# Editing a minibinder against a Halioxenophilus thioesterase domain

The target is a thioesterase domain-containing protein from Halioxenophilus aromaticivorans.

Target sequence: MVVGVVEDWFSEALNWSFQEMHLEHKLGVPTVSIECQFQSACRIGDTIDFSLTLAHLGNSSCTVHIVAQCQDRPVFDTKNILVLTELSAEALVSRPFPESYREKMKPYLEG

Starting binder: GDEEVIEVVKKMLENPEEGSLTITDDFPDGRSKLVFKDKDGEVLVEKDFEASPELRDRILRIIFDRYIRR

Backbone model:
Amino acid sequence: MVVGVVEDWFSEALNWSFQEMHLEHKLGVPTVSIECQFQSACRIGDTIDFSLTLAHLGNSSCTVHIVAQCQDRPVFDTKNILVLTELSAEALVSRPFPESYREKMKPYLEG
Amino acid sequence: GDEEVIEVVKKMLENPEEGSLTITDDFPDGRSKLVFKDKDGEVLVEKDFEASPELRDRILRIIFDRYIRR
């Protein structure tokens, strides 16, 4: 679910599918840290809303902030740190986000 | 291994309160660390395991099944 939200965001908001990233660019965006805060469960019949923002955008990394709410109650809140990396490296080798994609990411920054 | 980590997560969620779960990868060693904290930030569980995107997905699905129904 949360992984699918991030993948959908890359594809739809950035026009940069994971398939294109992996196969054409030889890059990936492994998650290096997840912090999940959970508060309450949804009730039967509740509508679940997801929102996605960026808590941080660095040269080679970003922090994706995903909030799930049922009606007006918070259900959980996650912050995922992603690092753009070369797929061929034996160790994690980061790469800066290409400028065209970085520009598409900026509108999602919080604040 | 992986099943030991899954059992830890399941046990912690039997009585869910407000809290947090952090999973951080140590790329040079290929290890991950799971830290479960209560609402006050006190560490309740700290567990090291072999890094695995598949295990991380399993952990998240267990949490989401507990808190979100589709």

Every structure here, and every gain, loss or tie, is a computational estimate rather than a measurement.

## The first strand and its approach

Would the binder bind better or worse after P16H and G19F? Its loop residue Pro16 has no steady target contact, while Gly19 hydrogen-bonds to target Phe38, backbone to backbone.

Result: Better, by prediction, so this variant becomes the reference for comparison. His16 makes no steady contact either. Phe19 keeps the bond and packs on Phe38, which may help, though neither edit is tested alone.

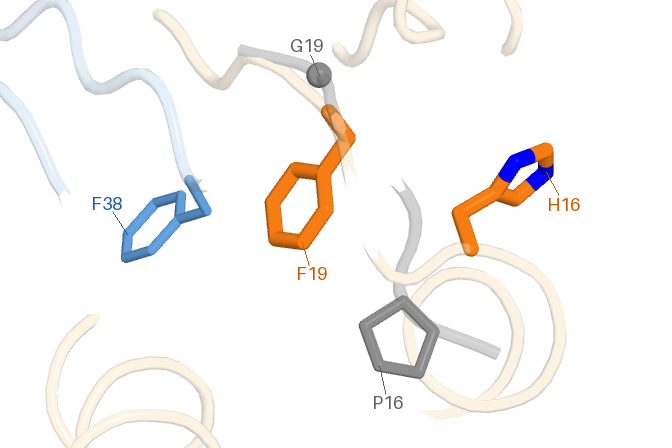
G19F and P16H with target Phe38, showing old side chains in gray, new ones in orange and target residues in blue. Here and below, any dashes link polar atoms that lie close in one sampled model; the text counts only contacts that most of the models share.

Do E18N and F19M leave the target more firmly bound? The binder's Glu18 grazes target Phe38 and Gln39, and Phe19 bonds to and packs on Phe38.

Result: No, less firmly in the model. No reliable pose emerges, so contacts cannot explain the loss.

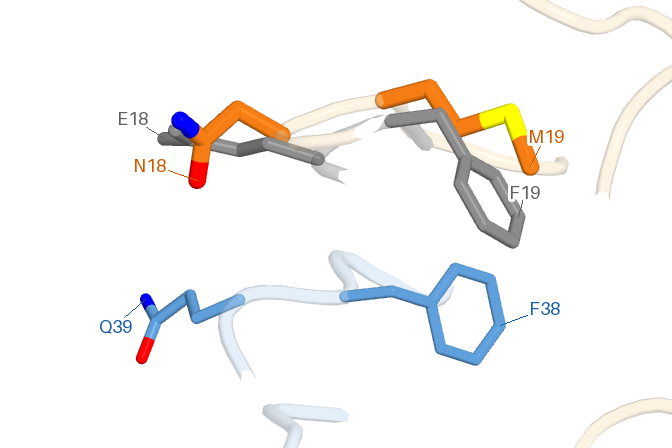
F19M and E18N with target Phe38 and Gln39.

## The second helix and the paired strands

Does the E18D, F64L variant gain or lose affinity? Alongside the Glu18 edit, it replaces a binder helix residue that rests on target Val2, Phe38 and Phe76.

Result: It loses predicted affinity. Leu64 keeps those partners and adds target Met1, while Asp18 packs on target Gln39 and bonds to the Ser40 backbone. These added contacts leave the decline unexplained.

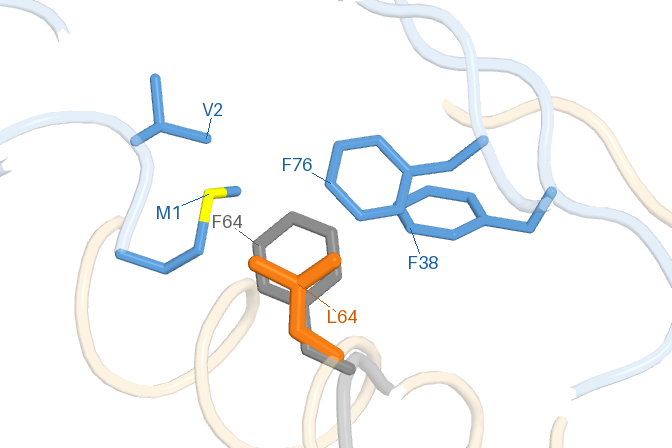
F64L with target Met1, Val2, Phe38 and Phe76.

Would binding be better or worse after D25Y and L60M? The binder's Asp25 pairs with the backbone of target Val32, and Leu60 brushes target Ile34.

Result: Worse, the model suggests. Both new side chains pack on Ile34, but binder Arg56 loses that contact and Phe27 leaves Val32. The larger residues may displace their neighbors.

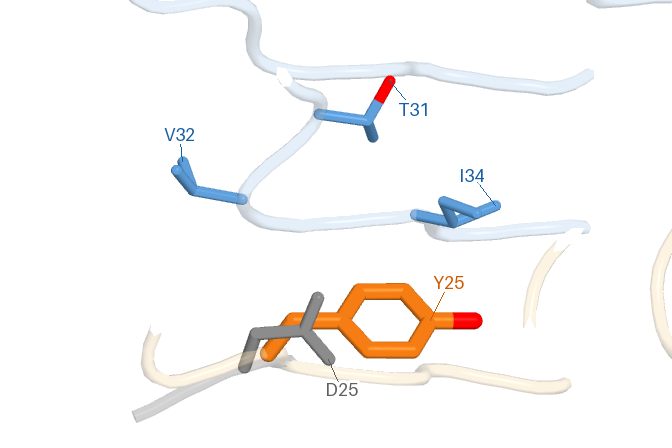
D25Y with target Thr31, Val32 and Ile34.

Is the target held more firmly with D25E and I63Y? The binder's Asp25 bonds to target Val32, and Ile63, on the helix, leans on target Phe38.

Result: No, a weaker hold is predicted. Without a dependable pose, neither edit can be singled out.

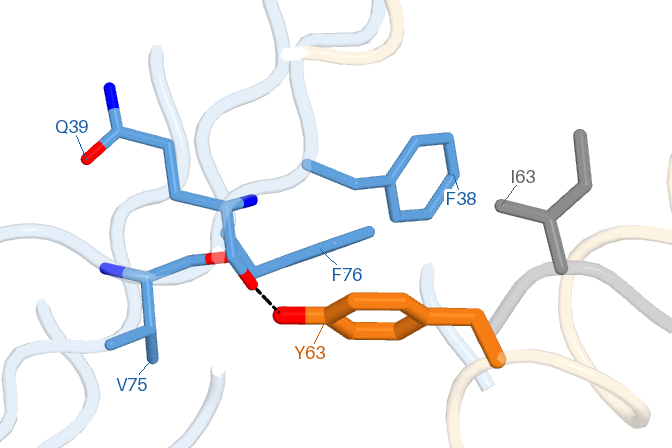
I63Y with target Phe38, Gln39, Val75 and Phe76.

Do F64D and I68M raise or lower affinity? The binder's Phe64 touches target Val2, Phe38 and Phe76, while Ile68 touches target Met1, Ile48 and Phe76.

Result: Predicted affinity falls sharply, and the pose is uncertain. A short, charged aspartate may give up hydrophobic packing without reaching a polar partner, although Met68 could contribute.

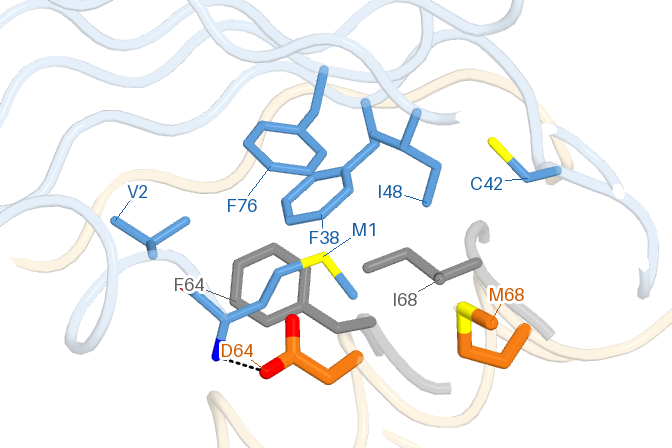
I68M and F64D with target Met1, Val2, Phe38, Cys42, Ile48 and Phe76.

Would the binder fare better or worse after L21I and I68L? Its Leu21 pairs with the backbone of target Cys36, and Ile68 sits against target Met1, Ile48 and Phe76.

Result: Neither, binding is expected to be similar, and the reference stays. Ile21 keeps its bond and adds packing on Cys36, while Leu68 inherits the same partners. Swapping these hydrophobic isomers seems to disturb little.

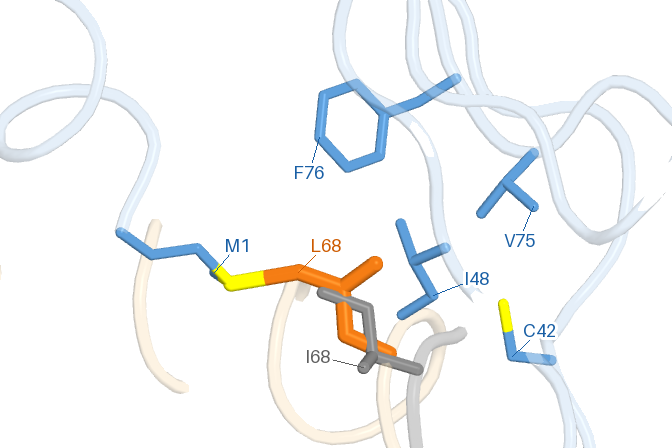
I68L with target Met1, Cys42, Ile48, Val75 and Phe76.

Do T22F and I23H give a firmer hold? The binder's Thr22 skims target Ser33, Ile34 and Glu35, and Ile23 shares a backbone bond with Ile34.

Result: No, the predicted hold is far weaker, with no trustworthy pose. Polar histidine may suit the surroundings of Ile34 poorly, but the two edits cannot be separated.

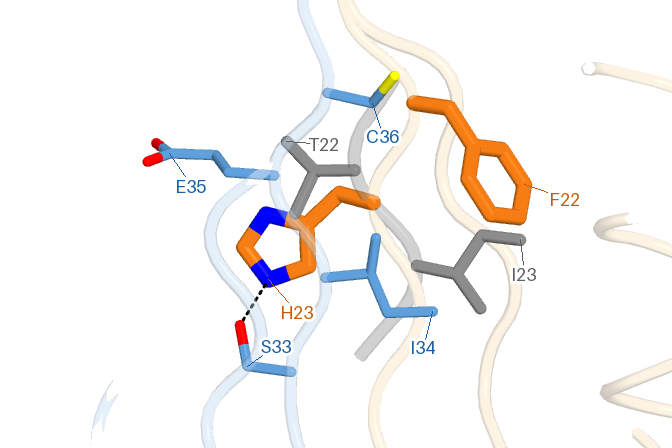
I23H and T22F with target Ser33, Ile34, Glu35 and Cys36.

Does the T22R, R56I variant gain or lose affinity? The binder's Thr22 lies lightly along target Ser33 to Glu35, and Arg56 packs on target Ile34.

Result: It loses computed affinity, and the model finds no convincing pose. Both Thr22 replacements remove a branched residue that favors strands, a possible shared cause.

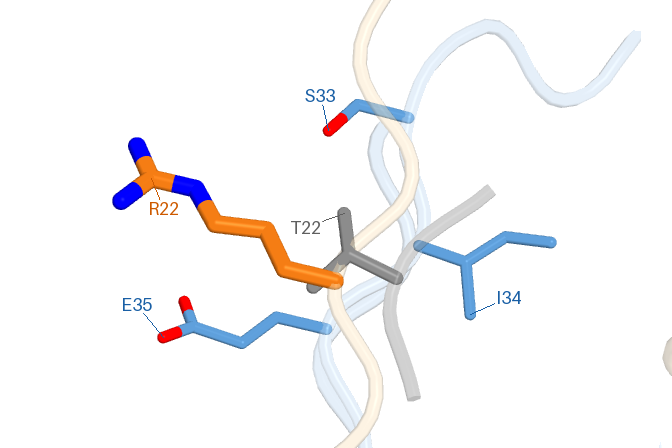
T22R with target Ser33, Ile34 and Glu35.

## Around the target's N-terminus and strand edge

Would the binder do better or worse with F19G and F64E? Both of these binder rings touch target Phe38, and Phe64 also meets target Val2 and Phe76.

Result: Better, in the prediction, making this the new reference. Gly19 retains the backbone bond, and binder Leu13 packs on Phe38 again. Glu64 touches target Met1 and Phe76 and hydrogen-bonds to the backbone of Met1 and Val2. Glutamate, one carbon longer than aspartate, plausibly reaches amide groups at the start of the target chain, though the credit is shared with F19G.

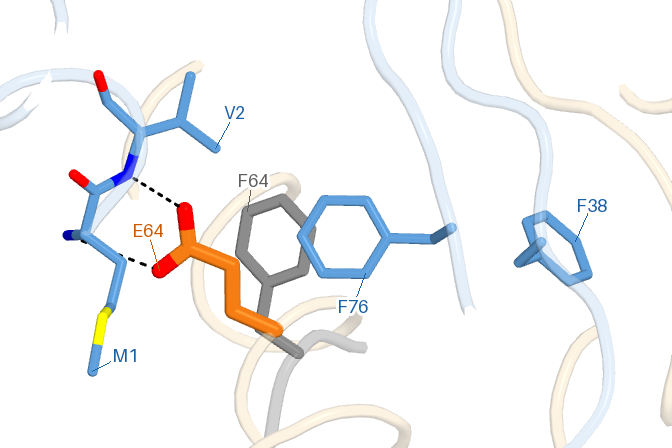
F64E with target Met1, Val2, Phe38 and Phe76.

Does D25N leave the target more firmly bound? The binder's Asp25 now both bonds to and packs on target Val32.

Result: No, less firmly, as modelled. Asn25 keeps both interactions, so they do not explain the drop. Charge may matter, but the earlier loss involving glutamate hints that length could too.

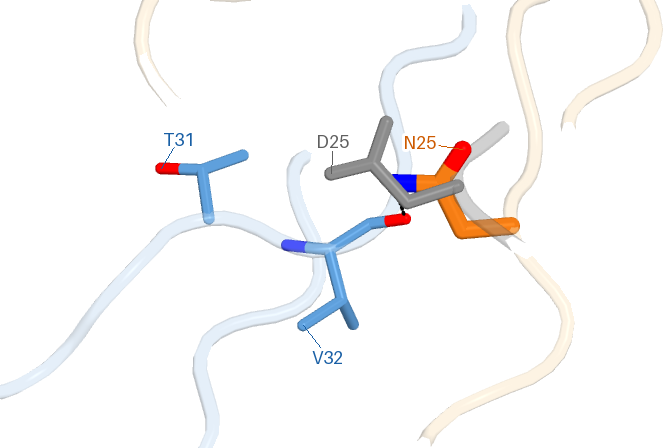
D25N with target Thr31 and Val32.

Does Y67W gain or lose affinity? The binder's loop residue Tyr67 lies along target Phe38 to Ala41 and forms a backbone bond with target Cys42.

Result: It loses predicted affinity. Trp67 covers the same residues but bonds to the Gln39 backbone instead. The larger ring may break the Cys42 link without finding new surface in return.

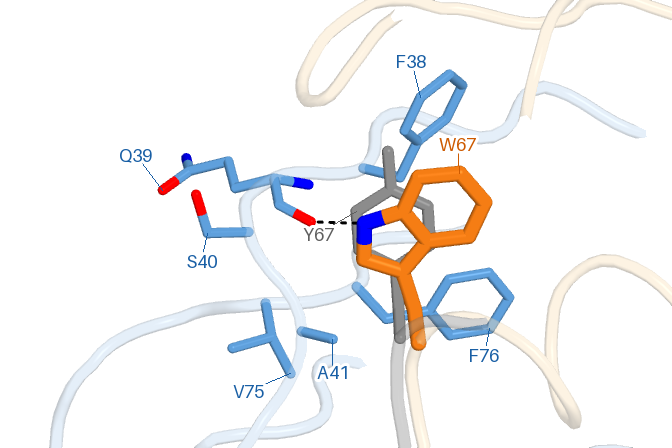
Y67W with target Phe38, Gln39, Ser40, Ala41, Val75 and Phe76.

Would binding be better or worse after L60I? In the current reference, the binder's Leu60 rests on target Val2.

Result: Better, the model indicates, and the edit is carried forward. Ile60 packs on target Ile34 instead. Methionine also reached Ile34, in a losing variant, so the benefit may come from isoleucine's compact, branched shape more than from contact alone.

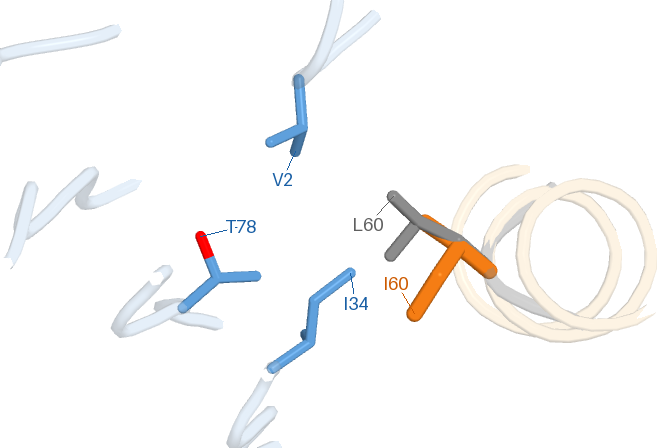
L60I with target Val2, Ile34 and Thr78.

Is the target held more firmly with E17R and I63Y? The binder's Glu17 only grazes target Phe38 to Ser40, while Ile63 now packs on target Cys36.

Result: No, much less firmly by prediction, with no reliable pose. Both variants carrying Tyr63 lose, suggesting that its ring may be too bulky here.

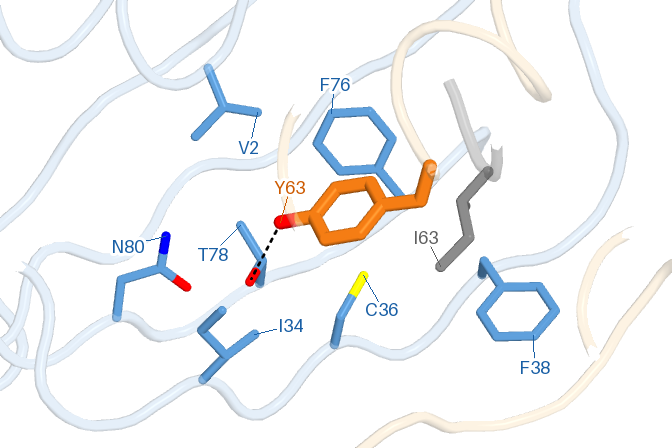
I63Y with target Val2, Ile34, Cys36, Phe38, Phe76, Thr78 and Asn80.

Does I23K raise or lower affinity? The binder's Ile23 sits within the strand, backbone-bonded to target Ile34.

Result: Computed affinity drops steeply. Lys23 keeps the bond and packs on Ile34, but probably brings a charge into hydrophobic surroundings. The earlier histidine variant fits that reading.

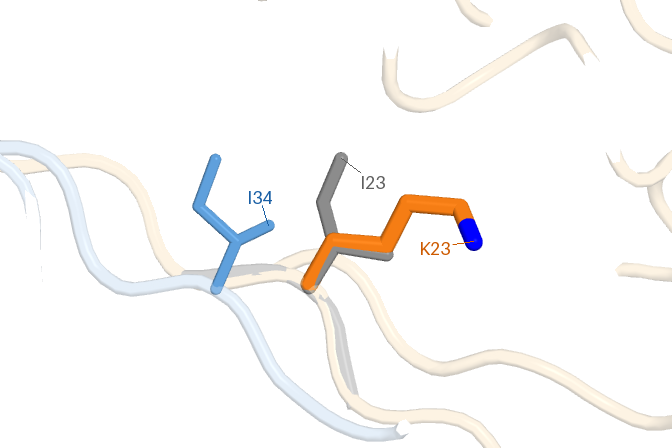
I23K with target Ile34.

## The binder's tail and strand

Would the binder bind better or worse after E17R and R70H? Its Glu17 brushes target Phe38 to Ser40, and its terminal Arg70 brushes target Met1.

Result: Neither, predicted binding is similar, so the edits are not kept. Arg17 stays peripheral, and His70 just reaches target Ile44. This tolerance of Arg17 further implicates Tyr63 in the earlier loss.

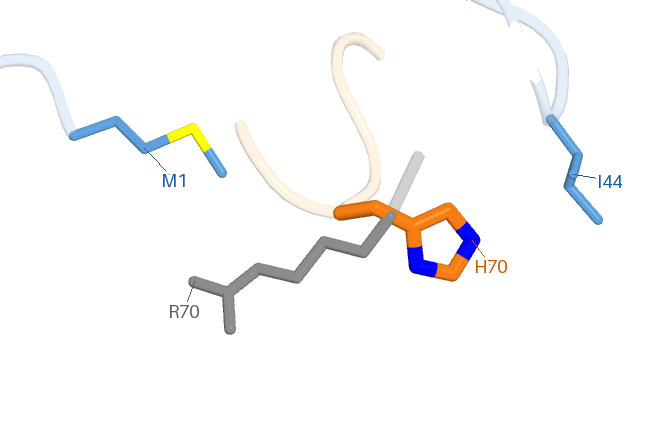
R70H with target Met1 and Ile44.

Does T24W give a firmer hold? The binder's Thr24 packs on target Ser33 and hydrogen-bonds to it.

Result: No, the modelled hold is weaker. Trp24 keeps the packing but loses the bond, suggesting that a small hydroxyl-bearing side chain suits this spot better than a large ring.

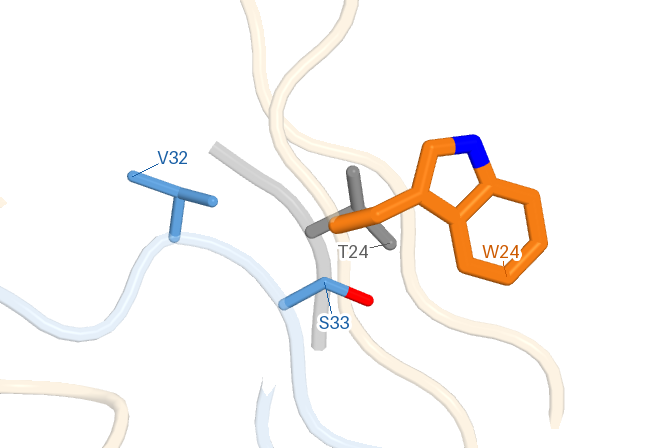
T24W with target Val32 and Ser33.

Does the L21I, Y67R variant gain or lose affinity? The binder's Leu21 pairs with target Cys36, while Tyr67 touches target Phe38, Ser40, Ala41 and Phe76 and bonds to the Cys42 backbone.

Result: It gains predicted affinity, and both edits are kept. Ile21 preserves the pairing, while Arg67 moves onto target Cys42, Arg43 and Ile44. Binder Ile68 leaves target Ile48 and takes over the Cys42 bond, and Arg66 bonds to the target's Ser40 backbone. Since L21I appeared in a neutral variant, this tail rearrangement is the likelier cause, though Y67R is never tested alone.

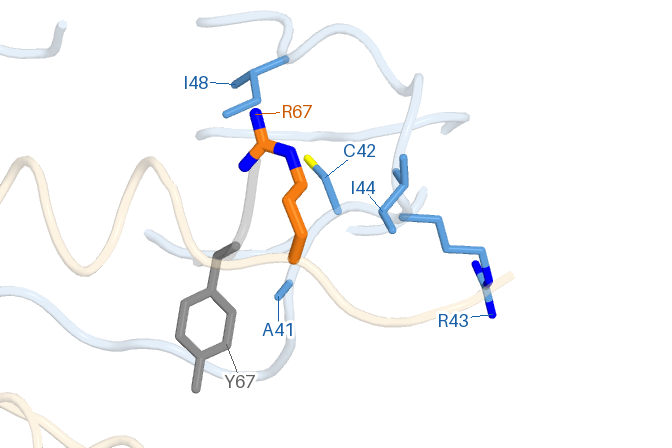
Y67R with target Ala41, Cys42, Arg43, Ile44 and Ile48, the old binder laid onto the new pose.

## What the target wants

The best design carries P16H, L21I, L60I, F64E and Y67R, with Gly19 restored. It is predicted to bind far better than the start, with a confidently modelled interface.

Final binder: GDEEVIEVVKKMLENHEEGSITITDDFPDGRSKLVFKDKDGEVLVEKDFEASPELRDRIIRIIEDRRIRR

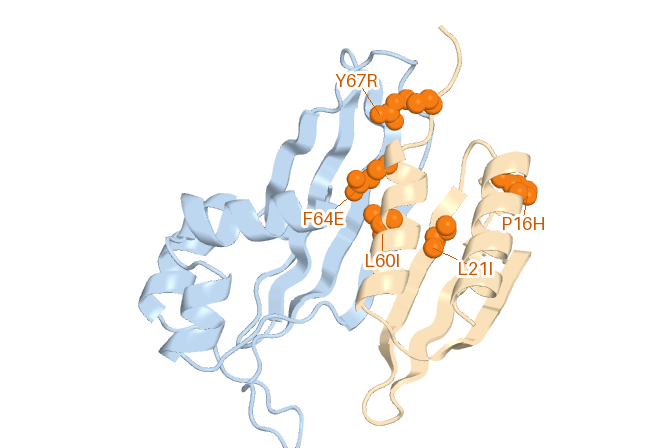
The final complex, with the target pale blue, the binder pale orange and side chains that differ from the start as orange spheres.

The predictions favor a binder strand whose positions 19, 21, 23 and 25 pair with the backbone of target Phe38, Cys36, Ile34 and Val32. Along it, they favor leucine or isoleucine at 21, hydrophobic isoleucine at 23, threonine at 24 to bond with target Ser33, and aspartate at 25.

On the binder's helix, they favor isoleucines at 60 and 63 against target Val2, Ile34, Cys36 and Phe76, and glutamate at 64 to reach the target's N-terminal backbone. In the tail, they favor a long, flexible arginine at 67, with a neighboring backbone bond to target Cys42.

They argue most directly against lysine at binder position 23, asparagine at 25 and tryptophan at 24 or 67. Paired edits also cast doubt on large residues at 22, tyrosine at 63 and aspartate at 64.